Fitting a nanobody to MTH_191

A surface of loops and helices, with acidic and basic side chains scattered among nonpolar ones, poses an awkward chemical problem. A binder must displace water from it while compensating the polar groups it buries. The target here, the putative glutamine amidotransferase MTH_191 from Methanothermobacter thermautotrophicus, presented such a surface.

Target sequence: CGIAGVVYKDGKLHSVGADMTRMLHALQHRGPDSAGFAIYGGLGLEENDYLLNIEVKDKPGLLDMVKETVELVSPIGSDEVIPSVENHIIYRCRITLESFSQLKPLIMDIDSIDDVIVLNGSHSFEMIKDVGSVLEIADRYDTWSKKGTHAIGHTRFSTESIVDRYHAHPFQSYIIPDITVVHNGQITNYWKIREPLERKGHIFETNNDTECIVHYVADKLASGYSLEEALEQSVKDMDGPFSYIVGTPQGVGIAKDQLGLRPGVMAENDEVFAVASEEVSLREVMDTSEVEQISPGEVRVYEI

Starting nanobody: EVQLVESGGGLVQPGGSLRLSCAASGSIFSIYAMAWYRQAPGKGRELVAGISSGGSTSYADSVKGRFTISRDNAKNTLYLQMNSLRPEDTAVYYCAARIWTHSGYFDYWGQGTLVTVSS

Predicted starting complex, target first:
């Protein structure tokens, strides 16, 4: 598995979709089965608008049921259908909600339709995750043209079986808006972390330890921690070999376990900050000989 | 947009107690996550305790079991009960209010209140 992140310091729109595609492709020479992107800053949505990203089995009438369910809550603005593999389509639509608190309940209502899975809903970032190689996904969704201020991404190769779009990274929590996580490694005490979060009302959709990370960070932010403070506390509380990148509307955060057993490198110049599992990935977005290893227990936050 | 004023600081003996208050005005208090920070001379500002808009609390390891954060949304007031005070708790204590939005977060800070723990 590989993880990557890129941040443009000037806060302006750059070709981060192309950047992330090249960074993830450089990590995917190891045999890719899925890839995922969170691309921030380029959607340009109005204040109360959200983008829903929905996996729908390609069969008669099902998309109409999805649209009808959405329309109970919001008129549908712009929308699109992206053909995907294994008899599925990806349906994307812009909606308007009275408040952020309506988003998760709507997602749950749509998820209740058989053969329909909401991949995410968001305001400030576009989530792209699918099965296939980085280049196949980039062509399918045209990641090459996506602009933004920062992005995070993930690649995975499978040993076997059908790779599920929903369990690909990034993972997202809906306790606060638009927070995402990509992760390499393992949280060995994840049940001990998860149980208190469930008691506070966090709803876990999977048993994936990366979902535990995004809920943990969101909970700390909701409790008044800064991003840096949340990440620092996570390094103290979580066991096992891990490296993760969190995306927020304002930037990225990076954390590495205290033993430092997972690979991670970063580099920075006047224009851009980048982090990746391997140096070859960093070189896709900057020309530098000054690459820094992420130290054991290190936390870094880059906010625009 | 929200204005925060701390009170309740002062001089106290080691082992003693103080209760800090933070009065909020100018915006809806109940939607904010709230926190207490402190800054000792020559050190950076550090988080002491946080409380979500729904009342869930978190504490720094150095104060866990000795300090209690609470909020009264009807009075727009945040509290920090500090027991078993130690000389290392000496600092200026700040109240912070935070709201996380899809554009990022916004924070607001009080001016601080001095707590001195010494014999």
């Amino acid at each position: 598995c590989g993880i990557a992140g890129v941040v443009y310091k000037d806060g302006k729109l750059h070709s981060v979709g192309a950047d992330m595609t090249r960074m993830l492709h450089a990590l995917q020479h190891r045999g890719p089965d899925s890839a995922g992107f969170a691309i921030y800053g380029g959607l340009g949505l109005e204040e109360n608008d959200y983008l829903l990203n929905i996996e729908v089995k390609d069969k008669p009438g099902l998309l109409d049921m999805v649209k009808e369910t959405v329309e109970l809550v919001s008129p549908i603005g712009s929308d699109e259908v992206i053909p995907s593999v294994e008899n599925h389509i990806i349906y994307r639509c812009r909606i308007t909600l009275e408040s952020f608190s309506q988003l998760k309940p709507l997602i749950m209502d749509i998820d209740s339709i058989d053969d329909v899975i909401v991949l995410n809903g968001s305001h400030s970032f576009e989530m792209i995750k699918d099965v296939g190689s980085v280049l196949e996904i980039a062509d399918r969704y045209d990641t090459w043209s996506k602009k933004g201020t920062h992005a995070i991404g993930h690649t995975r190769f499978s040993t076997e079986s059908i790779v599920d779009r929903y369990h690909a990274h990034p993972f997202q929590s809906y306790i606060i808006p638009d927070i995402t996580v990509v992760h390499n490694g393992q949280i060995t005490n994840y049940w001990k972390i998860r149980e208190p979060l469930e008691r506070k009302g966090h709803i876990f959709e999977t048993n994936n330890d990366t979902e535990c990370i995004v809920h943990y960070v969101a909970d700390k932010l909701a409790s008044g921690y800064s991003l840096e403070e949340a990440l620092e506390q996570s390094v103290k509380d979580m066991d096992g070999p891990f490296s993760y990148i969190v995306g927020t509307p304002q930037g990225v955060g990076i954390a590495k376990d205290q033993l430092g057993l997972r690979p991670g490198v970063m580099a920075e110049n006047d224009e851009v900050f980048a982090v990746a599992s391997e140096e070859v990935s960093l070189r896709e977005v900057m020309d530098t000989s000054e690459v820094e290893q992420i130290s054991p227990g290190e936390v870094r936050v880059y906010e625009i | 947009e929200v204005q925060l004023v701390e009170s309740g600081g002062g001089l106290v003996q080691p082992g003693g107690s103080l209760r800090l208050s933070c009065a909020a005005s100018g915006s809806i208090f109940s939607i904010y996550a709230m926190a207490w920070y402190r800054q000792a001379p020559g050190k950076g500002r550090e988080l002491v305790a946080g409380i979500s808009s729904g009342g869930s609390t978190s504490y720094a390891d150095s104060v866990k079991g000795r300090f209690t954060i609470s909020r009264d949304n009807a009075k727009n007031t945040l509290y920090l009960q500090m027991n078993s005070l130690r000389p290392e708790d000496t600092a200026v204590y700040y109240c912070a209010a935070r709201i996380w939005t899809h554009s990022g977060y916004f924070d607001y800070w009080g001016q601080g209140t001095l707590v001195t723990v010494s014999s």

All structures and binding changes below were predicted by computation, not observed. Each trial altered the template, meaning the best design so far. Substitutions always refer to the binder, and numbering runs sequentially along each chain rather than by an antibody scheme.

Trial 1 made T101->E, H102->S and S103->R in CDR3, the third binding loop. The starting design had no reliable placement on the target, so their original contacts were unknown. The predicted consequence for binding was a loss. The variant could not be placed reliably either, leaving the cause open.

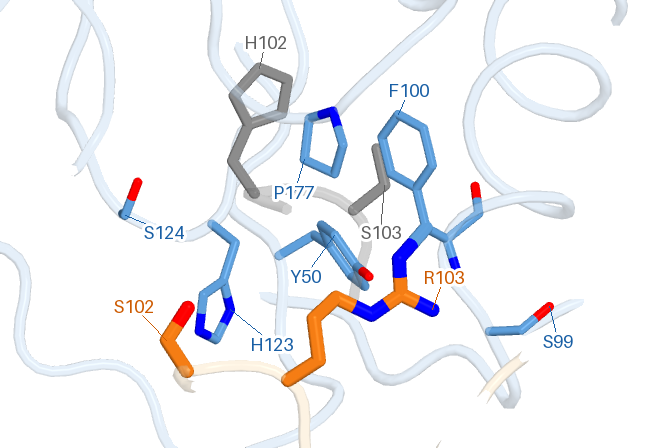
H102->S and S103->R near target Y50, H123, S124 and P177, with the old binder laid onto the new pose, old side chains gray, new ones orange and target residues blue. In every panel, a dashed line is a polar contact in that particular model; a bond that most other predictions lack is treated as absent in the text.

Trial 2 paired S52->N in CDR2 with R98->I in CDR3, again without known contacts. For predicted binding, the pair was harmful. It removed a positive charge, but no trustworthy structure showed whether that mattered.

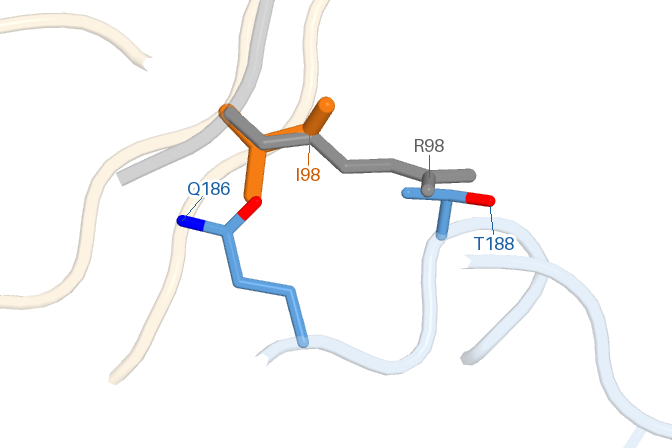
R98->I near target Q186 and T188, with the old binder laid onto the new pose.

Trial 3 combined I51->S in CDR2 with W100->I and T101->F in CDR3, none with established partners. The computed verdict was an impaired binder. Its placement remained too uncertain to explain why, and the starting design stayed the template.

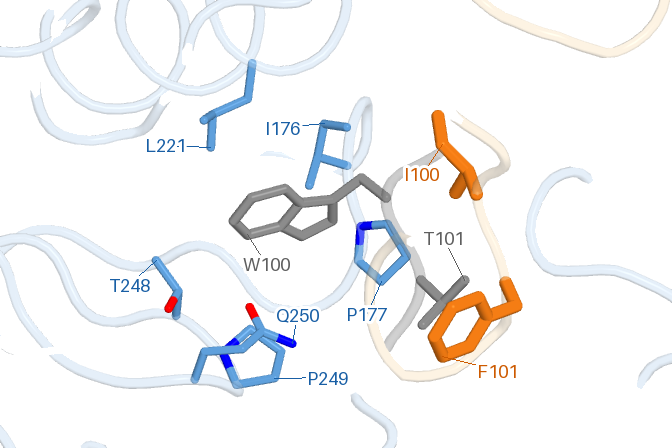
W100->I and T101->F beside target I176, P177, L221 and Q250.

Trial 4 made I28->T and I31->S in CDR1 and S58->D in CDR2, whose earlier contacts were also unknown. The set greatly improved predicted binding and became the template. In a now credible complex, binder D58 formed a salt bridge with target K220 and both hydrogen-bonded to and rested against target Y225, despite the nearby negative charge of target D219. Binder T28 and S31 made no lasting contact. The aspartate plausibly anchored the complex, though removing the greasy isoleucines may also have helped.

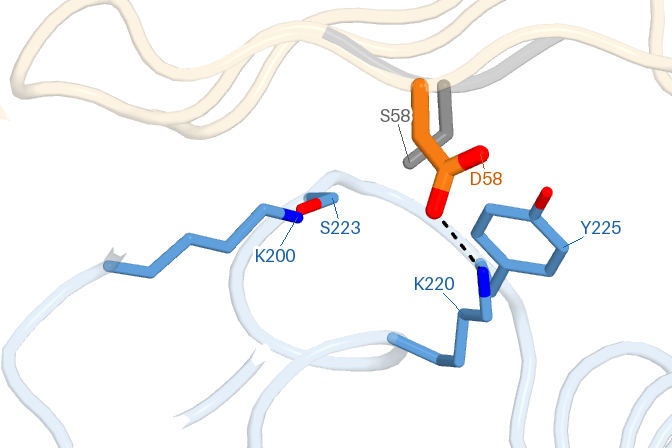
S58->D among target K200, K220, S223 and Y225.

Trial 5 introduced S27->F in CDR1 with A96->T and F106->S in CDR3, replacing residues that had no steady hold on the target. The result was a large predicted loss. The binder no longer had a dependable placement, perhaps because its loops had changed shape.

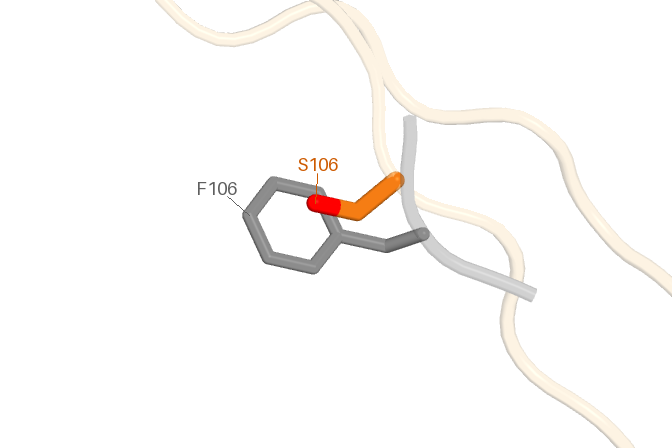
F106->S, with no target residue close enough to draw.

Trial 6 applied only S27->F and F106->S at those noncontacting positions. For modelled binding, this was very harmful. The placement was again uncertain, so A96->T was not needed for the damage.

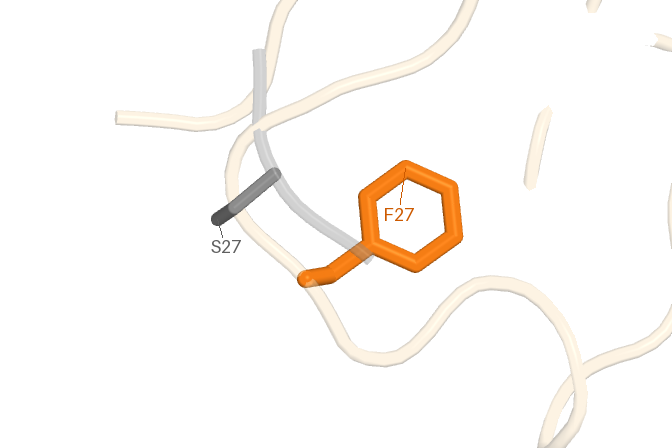
S27->F, with no target residue close enough to draw.

Trial 7 made A33->I, A35->S, A96->V and D107->Q. In CDR1, A33 had brushed target A222, S223 and G224, and A35 had grazed G224; the CDR3 pair had no regular partners. The predicted verdict was an improved binder, which became the template. I33 settled against target A222, while S35 still only grazed G224. Binder I51 lost its backbone hydrogen bond to target S223, binder R98 its salt bridge to target E229, and binder W100 its contact with target T248. Added nonpolar packing may have helped, but the contacts did not clearly explain the gain.

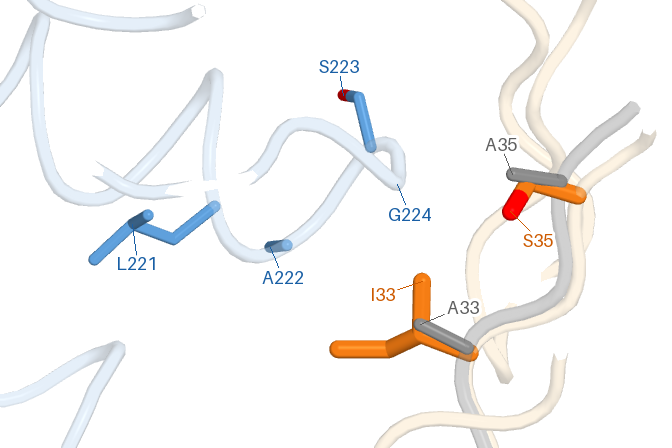
A33->I and A35->S beside target L221, A222, S223 and G224.

Trial 8 combined S27->F, I33->A, S56->N, F106->S and Q107->S. I33 had leaned on target A222, S56 in CDR2 had skimmed target K200, and the others had no persistent contacts. The combination slightly improved predicted binding and was carried forward. A33 lightly touched target residues 221 to 224, N56 still skimmed K200, and binder R98 gained packing against target Y225. The pair that was so costly in trial 6 was tolerated here, suggesting that its effect depended on the surrounding sequence.

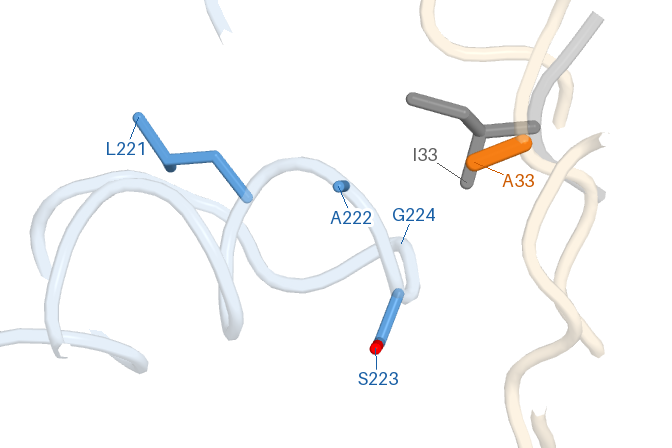
I33->A beside target L221, A222, S223 and G224.

Trial 9 made S35->K and R98->L. S35 had grazed target G224, while R98 had hydrogen-bonded to that glycine's backbone and lain along target G224, Y225 and S226. The computed consequence was a large loss. No reliable complex remained. A leucine side chain cannot supply arginine's hydrogen bond, and lysine may have crowded the target loop, so either could have been responsible.

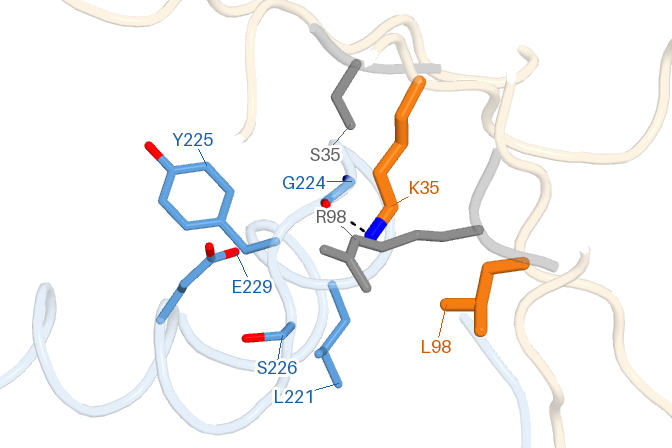
R98->L and S35->K near target G224, Y225, S226 and E229.

Trial 10 paired S103->E with S107->Q. S103 had lightly touched target E47, H123 and P249, whereas S107 had no steady partner. For predicted binding, the pair was harmful. E103 brushed target P249 and Q250. Binder H102 gained contact with target P177 but lost hydrogen bonds to target H123 and the E47 backbone, and binder R98 slipped off target Y225. Those losses may have outweighed the return of binder I51's backbone bond.

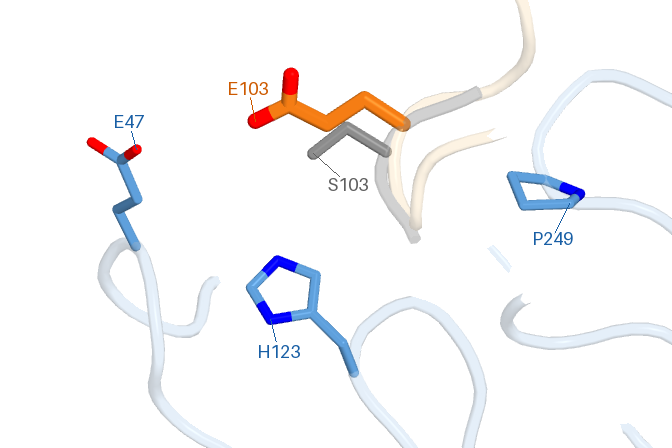
S103->E near target E47, H123 and P249.

Trial 11 made S31->D in CDR1 and S53->T in CDR2, where neither serine had consistently reached the target. The modelled verdict was a slightly improved binder, and it became the template. D31 made no lasting contact, T53 just reached target A222, and binder I51 regained its backbone bond to target S223. A subtle reseating of CDR2 was one possible reason.

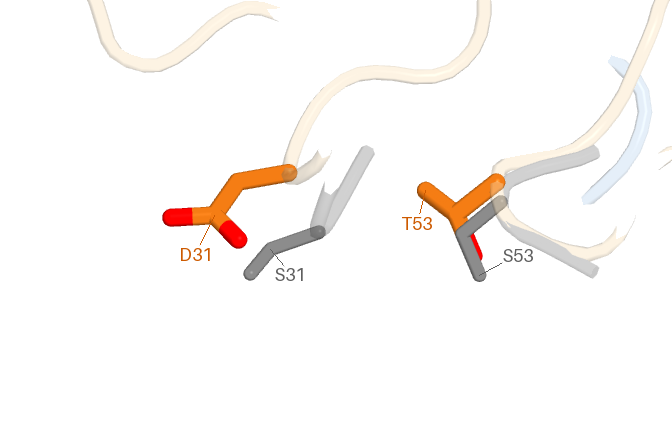
S53->T and S31->D, with no target residue close enough to draw.

Trial 12 combined A33->I, S103->E and S107->Q. A33 had skimmed target residues 221 to 224, S103 had brushed target P249 and Q250, and S107 lacked a partner. The set barely moved predicted binding and was not kept. E103 retained the light contacts, and I33 pressed on target A222, perhaps offsetting the loss of binder I51's backbone bond and binder W100's packing against target I179.

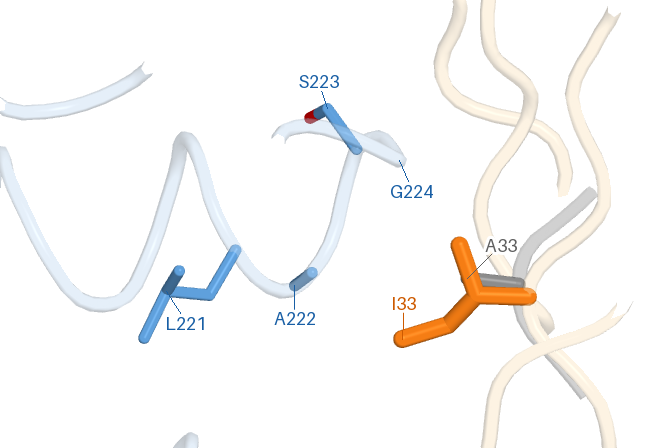
A33->I beside target L221, A222, S223 and G224.

Trial 13 made A33->V, G54->S and S107->Q. Of the old residues, only A33 had touched the target, lightly and along the same stretch. The predicted consequence was a slight loss. V33 lay against target A222 and S223, but the same binder I51 and W100 contacts disappeared. Bulk at position 33 may have shifted the binder, although replacing a flexible CDR2 glycine could also have mattered.

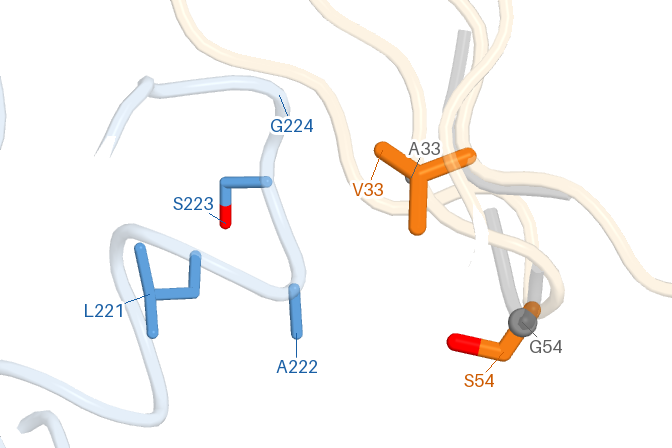
A33->V and G54->S near target L221, A222, S223 and G224.

Trial 14 introduced D31->S, A97->T and S107->Q, all at positions without sustained target contact. For computed binding, they were inconsequential, and the template stood. The new residues found no partners either. Binder A33 gained packing on target S223 and binder S35 a hydrogen bond to the target G224 backbone, without evident benefit.

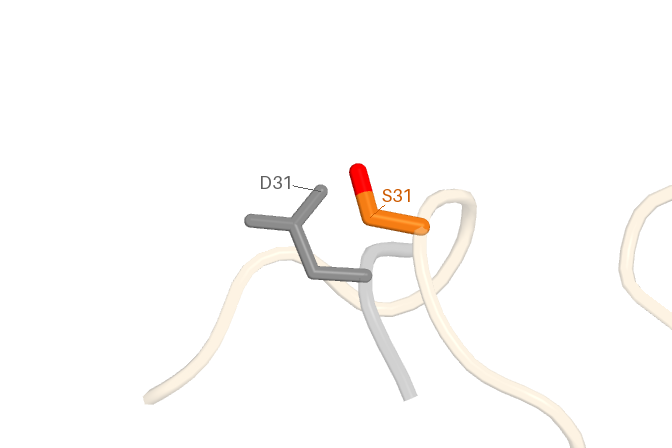
D31->S, with no target residue close enough to draw.

Trial 15 combined A33->I, D58->E and S107->Q. A33 had its light contacts, D58 had engaged target K220 and Y225, and S107 had no partner. The predicted verdict was an equivalent binder, which was not adopted. The longer E58 formed salt bridges with target K200 and K220 but lacked the hydrogen bond to Y225. I33 rested on target A222 and S223, while binder I51, W100 and H102 lost, respectively, the backbone bond and packing against target I179 and E47. Gains and losses apparently cancelled.

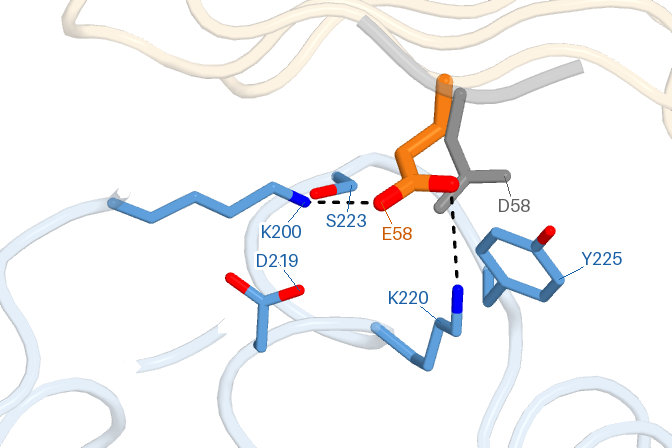
D58->E among target K200, D219, K220, S223 and Y225.

The best design was the template from trial 11, predicted to bind far better than the start.

Final sequence: EVQLVESGGGLVQPGGSLRLSCAASGFTFSDYAMSWYRQAPGKGRELVAGISTGGNTDYADSVKGRFTISRDNAKNTLYLQMNSLRPEDTAVYYCVARIWTHSGYSSYWGQGTLVTVSS

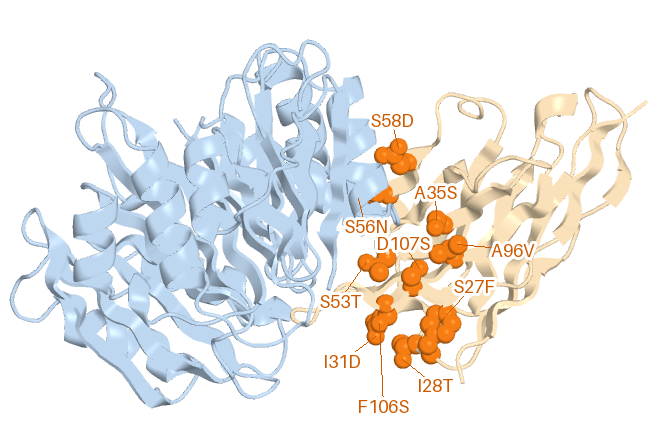
The final complex, with the target pale blue, the binder pale orange and side chains that differ from the start as orange spheres.

The predictions favored a binder that gripped the target from K220 to E229. An acidic side chain at binder position 58 paired with target K220, and it and framework L47 lay against target Y225. Binder R98 and the I51 backbone hydrogen-bonded to the target backbone, and framework Y37 bonded to target E229. CDR3 extended the interface with rings: W100 covered the target's nonpolar I176, I179 and L221, H102 made hydrogen bonds with target E47, H123 and S124, and Y105 engaged target Q250 and E303.

Binder position 33 accepted alanine or isoleucine, though extra bulk tended to come with lost contacts elsewhere. The predictions argued against combining a long, charged residue at 35 with the removal of R98, and against assuming that noncontacting positions such as 27 and 106 were free to change.